Designing a nanobody against the RQC P-site tRNA stabilizing factor

The target was the RQC P-site tRNA stabilizing factor from Clostridia, or possibly one domain of it.

Target sequence: MRLDKFLKVSRIIKRRSVANELCDGGRVAVNGRTAKASYKVEVGDNIVVTIGDRVDSFEVLSTVERPGKEAAALMFKKV

The binder was a nanobody, a single antibody domain with three variable loops, CDR1 to CDR3, numbered here sequentially along its chain.

Starting design: QVQLVESGGGLVQAGGSLRLSCAASGITSPLDYMAWYRQDPGKQRALVARIFDGGSAQYDDSVKGRFTISRDNAKNTVHLQMNSLKPEDTAVYYCNAYEHERRKRYWGQGTQVTVSS

The site on the target included a stretch from Val30 to Ala35, Tyr39, an acidic run from Glu42 to Asn46, and Ser57, Glu59 and Lys77. Every structure and outcome here reflects a model's prediction of the interface, and none was measured in a laboratory.

Each design was made from the baseline, the best design up to that point, and compared with it. Substituted residues always belong to the binder, and the residues they contact belong to the target.

The first design combined Pro30Glu, Asp32Thr and Tyr33Phe in CDR1. Pro30 had no steady contact, Asp32 formed a salt bridge with the target's Arg33, and Tyr33 lay against Asn31 while hydrogen bonding to the Gly44 backbone. The modelled interface improved, and all three substitutions entered the baseline. Glu30 and the binder's unchanged Asp53 now paired with Arg33, and Thr32 rested against it. Phe33 kept the Asn31 contact but had no hydroxyl for Gly44. Two acidic partners may have suited the arginine better than one, although no substitution could be credited individually.

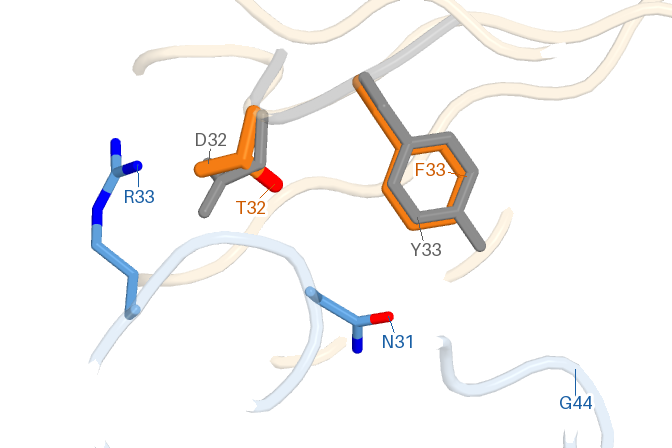
Tyr33Phe and Asp32Thr are shown near the target's Asn31, Arg33 and Gly44, with old side chains gray, new ones orange and target residues blue. Throughout, dashed lines are the polar contacts of just the one model drawn; the text counts only contacts that most of the models share.

Thr32Val then altered the threonine resting on the target's Arg33. The result was a predicted loss. Valine made the same contact and has nearly the same shape, which suggested that threonine's hydroxyl was useful in these polar surroundings.

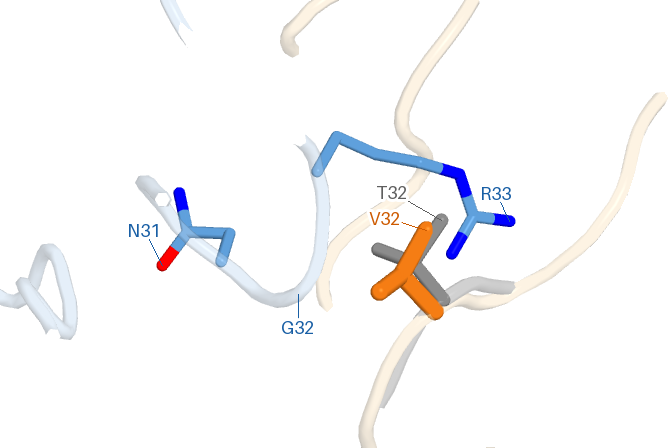
Thr32Val is shown with the target's Asn31, Gly32 and Arg33.

In CDR3, His100Trp replaced a histidine that touched only the target's Arg33. This design outperformed the baseline in silico and took its place. Tryptophan reached Val30 and Tyr39 as well as Arg33, so its larger ring system probably buried more surface. Elsewhere, the binder's Thr32 gained a hydrogen bond to the Asn31 backbone, while its Arg103 lost one to the Lys40 backbone.

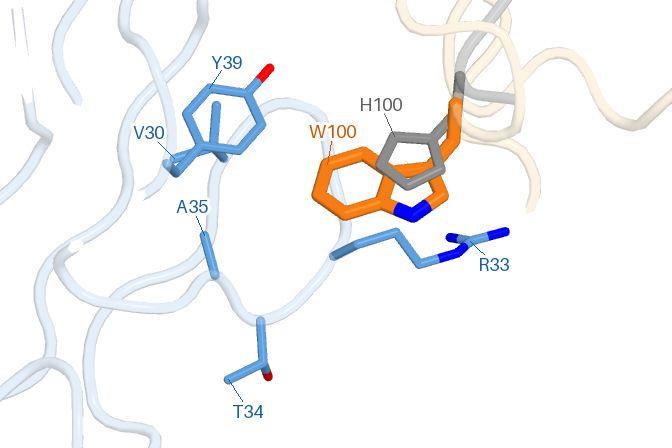
His100Trp is shown among the target's Val30, Arg33 and Tyr39.

Tyr98His, Trp100Ser and Arg105Ile came together in CDR3. Tyr98 had leaned on the target's Asn31 and hydrogen bonded to Tyr39, Trp100 had covered its three-residue patch, and Arg105 had formed salt bridges with Glu42 and Asp45. By the model, the design was far less likely to bind. No reliable pose emerged, perhaps because aromatic surface and charge pairing were removed at once.

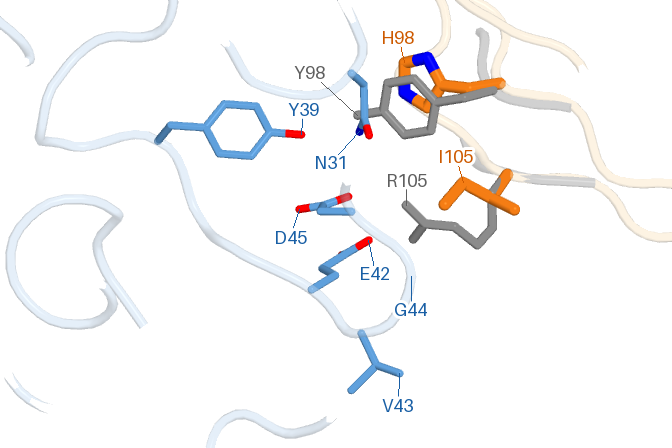
Arg105Ile and Tyr98His are overlaid on the baseline pose near the target's Asn31, Tyr39, Glu42 and Asp45.

Tyr98Met changed only the tyrosine linking the target's Asn31 and Tyr39. The modelled interface deteriorated sharply. Methionine still touched Asn31 but made no hydrogen bond to Tyr39. The binder's Leu47 lost contact with Glu59 and its Arg50 lost a bond to the Gly44 backbone, although Arg103 regained its Lys40 bond. The rigid ring and hydroxyl of tyrosine may therefore have helped seat the whole binder.

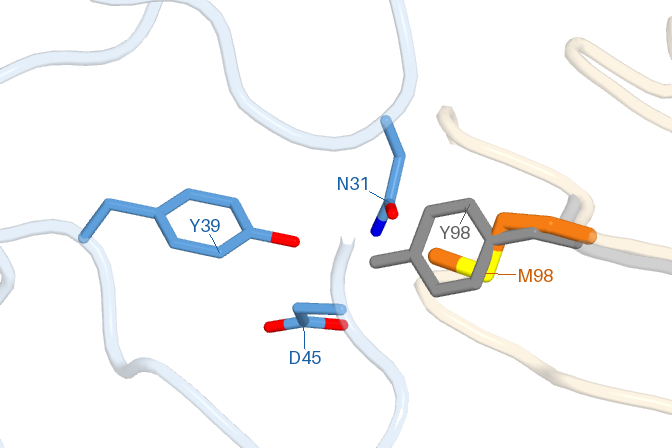
Tyr98Met is shown beside the target's Asn31, Tyr39 and Asp45.

Thr32Asp and Phe33Tyr restored two starting residues, accompanied by Arg50Lys in CDR2. Thr32 had contacted the target's Asn31 and Arg33, Phe33 had touched Asn31, and Arg50 had engaged Gly44 and Asn46. A large predicted loss followed. Asp32 paired with Arg33, Tyr33 and Lys50 both bonded to the Gly44 backbone, and Lys50 formed a salt bridge with Glu59. However, the binder's Glu30 and Asp53 both lost Arg33, and position 50 no longer touched Asn46. The new polar contacts apparently did not make up for those displaced.

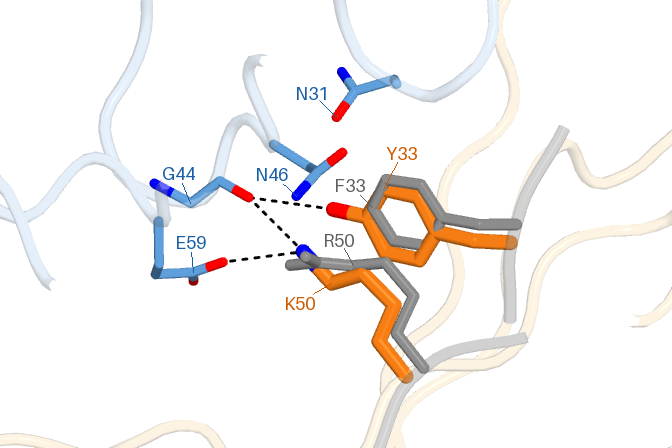
Arg50Lys and Phe33Tyr are shown with the target's Asn31, Gly44, Asn46 and Glu59.

Phe33Tyr, Tyr98Gln and Trp100Tyr altered two rings on the target's Asn31 and the one spanning Val30, Arg33 and Tyr39. The design was expected to be a much weaker binder. Its placement was uncertain, leaving the three effects unresolved.

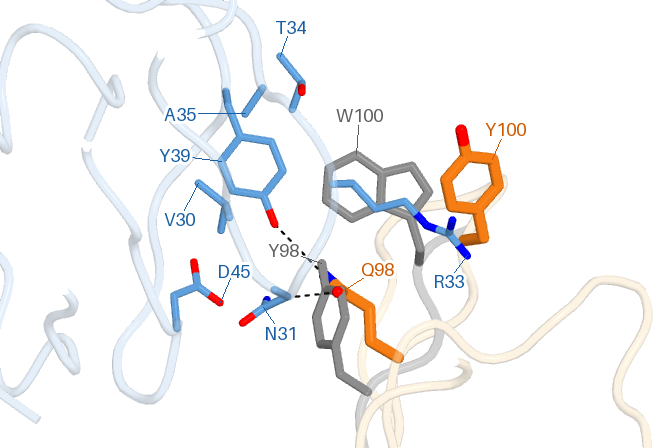
Trp100Tyr and Tyr98Gln are shown near the target's Val30, Asn31, Arg33 and Tyr39.

Trp100Tyr was next made alone, at the same contact with the target's Val30, Arg33 and Tyr39. It underperformed in silico. Tyrosine, like the original histidine, reached only Arg33, though the binder's Arg103 recovered its Lys40 bond. A single ring seemed too small for this patch.

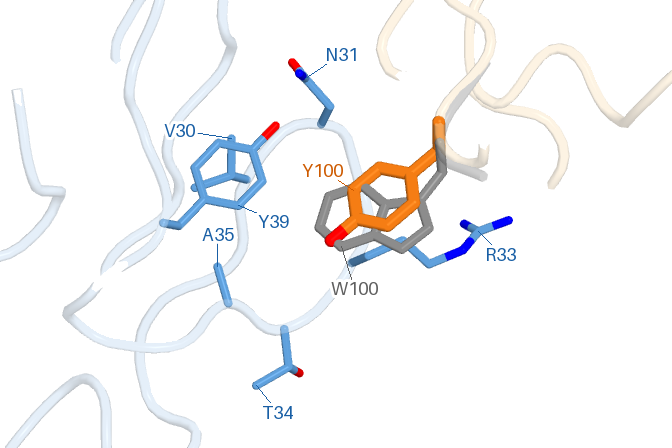
Trp100Tyr is shown against the target's Val30, Arg33 and Tyr39.

Phe33Trp, Tyr98Arg and Arg103Gly changed both rings on the target's Asn31, along with an arginine lying against Tyr39. The predicted loss was large, and the model settled on no dependable pose. Weakening two of the contacts to Tyr39 was one possible cause.

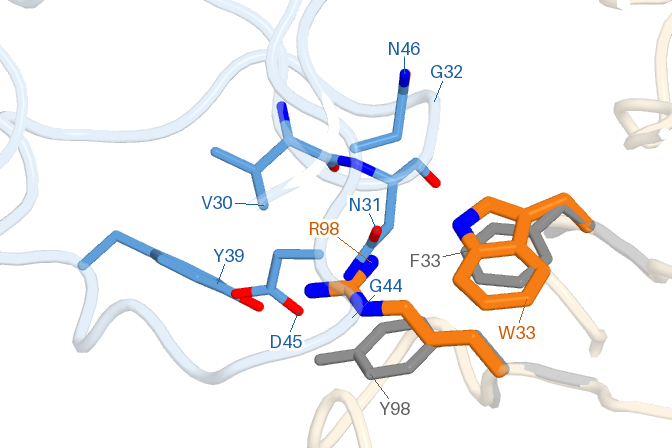
Tyr98Arg and Phe33Trp are overlaid on the baseline pose around the target's Asn31, Tyr39 and Gly44.

Glu30Trp, Gln58Tyr and Trp100Glu replaced two partners of the target's Arg33 and a CDR2 glutamine hydrogen bonded to Asn46 and Ser57. Binding became far less likely, by the model, and no trustworthy arrangement was found. Acidic and aromatic side chains were seemingly not interchangeable around Arg33, although Gln58Tyr could also have been responsible.

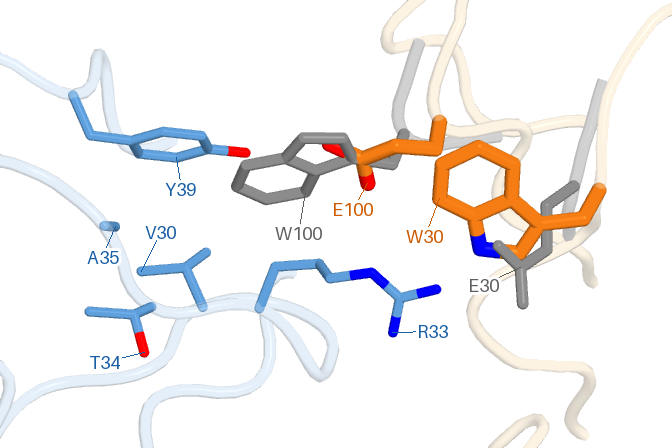
Trp100Glu and Glu30Trp are overlaid on the baseline pose near the target's Val30, Arg33 and Tyr39.

Phe52Leu changed the CDR2 ring lying across the target's Asn31, Gly32 and Asn46. This design underperformed severely in silico and had no well-defined pose. Leucine is hydrophobic but branched, so a flat face was probably what suited these amides and the exposed glycine backbone.

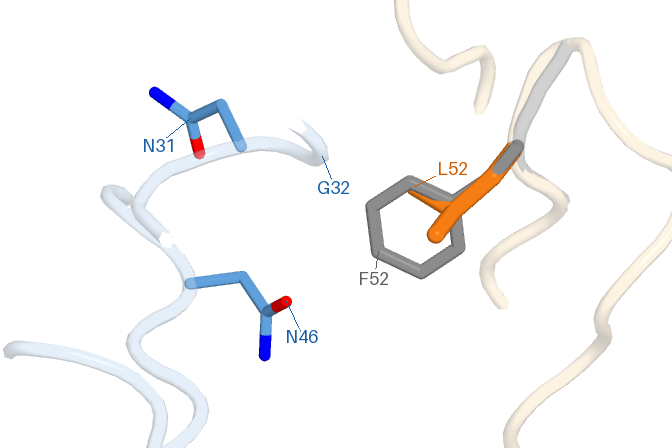
Phe52Leu is shown with the target's Asn31, Gly32 and Asn46.

Gln58Asp, Tyr98Arg and Arg103Lys altered the hydrogen bonds to the target's Asn46 and Ser57, the link between Asn31 and Tyr39, and another Tyr39 contact. A much weaker binder was expected, and the model could not place it reliably. Losing Tyr98 might have been enough, given the methionine result.

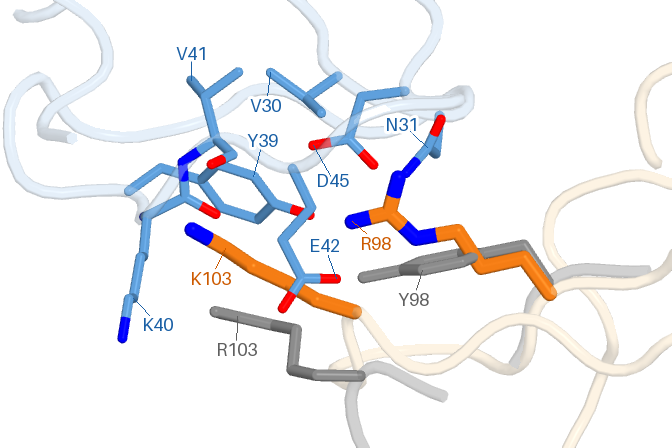
Tyr98Arg and Arg103Lys are overlaid on the baseline pose near the target's Asn31, Tyr39 and Glu42.

Asp53Arg, Tyr98His and Arg105Lys replaced residues that engaged, respectively, the target's Arg33, Asn31 with Tyr39, and Glu42 with Gly44 and Asp45. The modelled interface deteriorated greatly. Arg53 found no steady partner, plausibly repelled by Arg33. His98 kept only Asn31, Lys105 held Gly44 and Asp45 but missed Glu42, and the binder's Leu47 left Glu59. Arginine's broad guanidinium group may have been better at spanning two carboxylates, but these effects could not be separated.

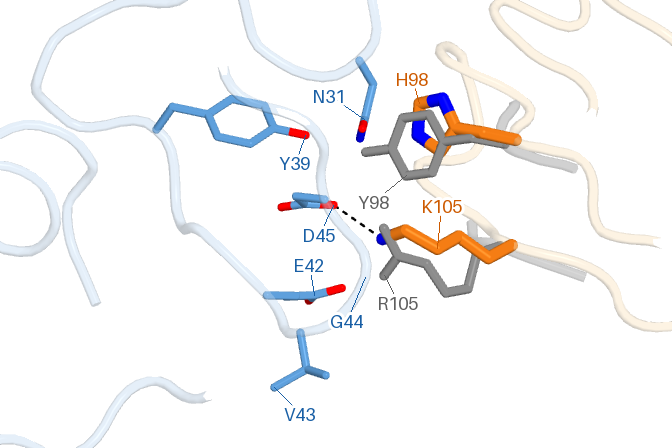
Arg105Lys and Tyr98His are shown with the target's Asn31, Tyr39, Glu42 and Asp45.

Glu30Asp, Phe52His and Tyr98Gln shortened a salt-bridge partner of the target's Arg33 and replaced two rings on Asn31. There was a large predicted loss, with no pose firm enough to reveal which substitution mattered most.

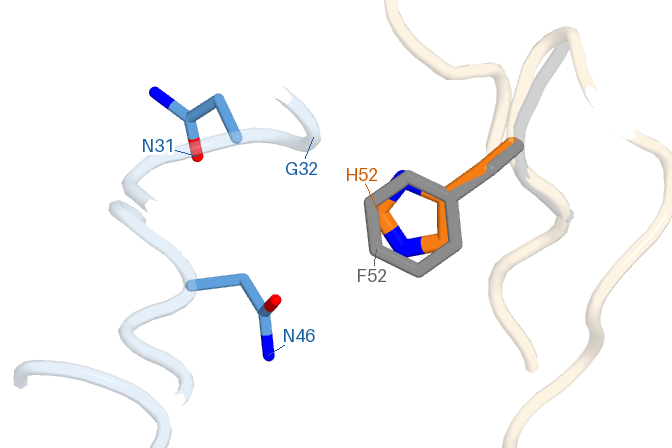
Phe52His is overlaid on the baseline pose beside the target's Asn31, Gly32 and Asn46.

Thr32Phe, Phe52Asn and Asp53Trp changed a cluster that contacted the target's Asn31, Gly32, Arg33 and Asn46. The model judged binding far less likely and gave no convincing pose. The loss of a flat ring at 52 and the added bulk nearby could both have contributed.

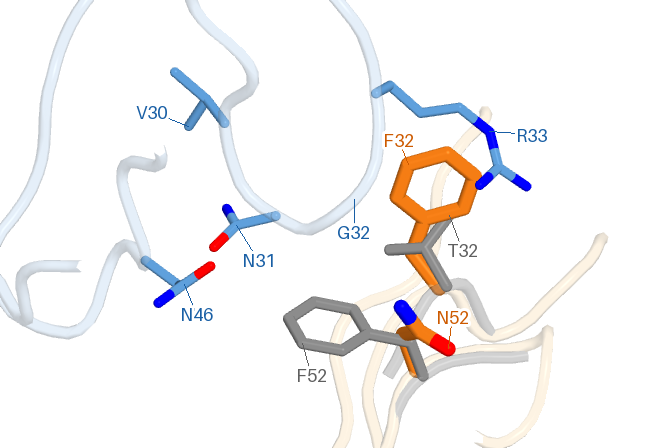
Phe52Asn and Thr32Phe are overlaid on the baseline pose near the target's Asn31, Gly32, Arg33 and Asn46.

Thr32Tyr, Phe33Ser and Gln58Asn altered the CDR1 contacts with the target's Asn31 and Arg33 and shortened the side chain reaching Asn46 and Ser57. The design underperformed by a wide margin in silico. Its position was too uncertain for contacts to explain why.

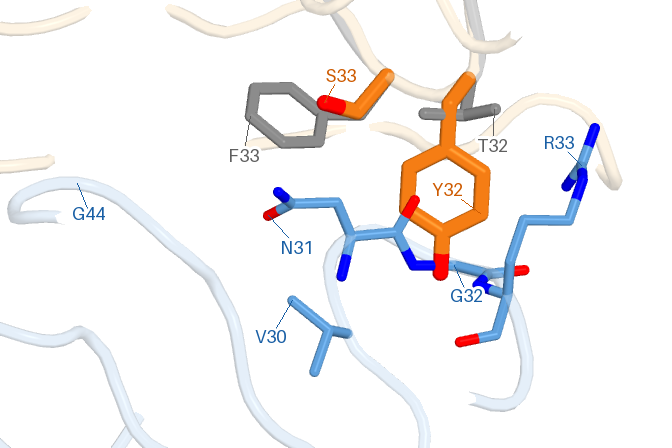
Thr32Tyr and Phe33Ser are overlaid on the baseline pose near the target's Asn31, Arg33 and Gly44.

Phe52His, on its own, replaced the ring covering the target's Asn31, Gly32 and Asn46. The modelled interface deteriorated, though less than with leucine. Histidine stayed on Asn31 and hydrogen bonded to Asn46, but lost Gly32. This fitted a preference for a flat ring, ideally a broad one.

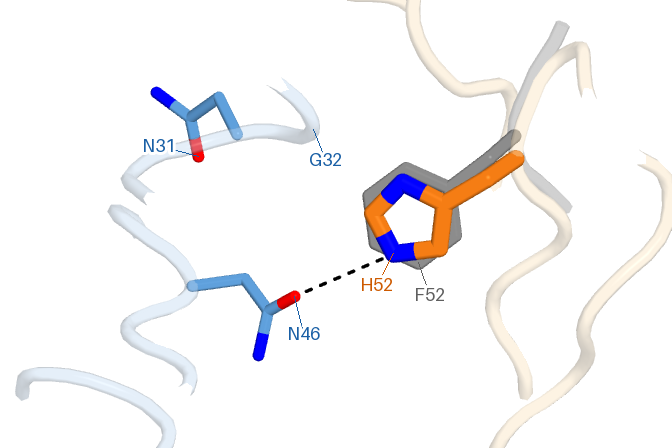
Phe52His is shown beside the target's Asn31, Gly32 and Asn46.

The best design overall carried Pro30Glu, Asp32Thr, Tyr33Phe and His100Trp. It far outperformed the starting design in silico, although its predicted interface was only moderately confident.

Final design: QVQLVESGGGLVQAGGSLRLSCAASGITSELTFMAWYRQDPGKQRALVARIFDGGSAQYDDSVKGRFTISRDNAKNTVHLQMNSLKPEDTAVYYCNAYEWERRKRYWGQGTQVTVSS

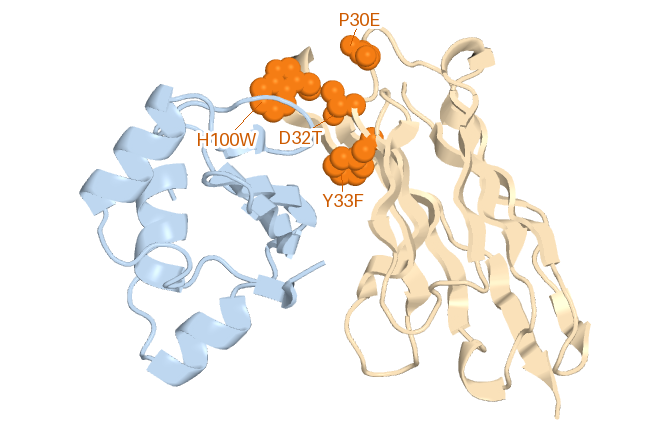
The whole final complex is shown with the target pale blue, the binder pale orange and side chains that differ from the start as orange spheres.

The predictions favored aromatic cover around the target's Asn31, with the clearest evidence at three binder positions: Phe52 over Asn31, Gly32 and Asn46, Tyr98 reaching from Asn31 to Tyr39, and Trp100 spanning Val30, Arg33 and Tyr39. Threonine was preferred to valine at 32, beside the target's Arg33. The binder's Phe33 on Asn31, acidic Glu30 and Asp53 around Arg33, Arg105 facing Glu42 and Asp45, Arg103 on Tyr39, Arg50 at Gly44 and Asn46, and Gln58 bonding to Asn46 and Ser57 also belonged to the favored interface, but were only tested in combinations. Its framework contacts, Tyr37 and Leu47 with the target's Glu59 and Asp60 with Lys77, were never varied. The predictions argued against non-aromatic side chains at 52 or 98, smaller rings at 52 or 100, and, more tentatively, trading away the two acidic partners of the target's Arg33 for other polar contacts.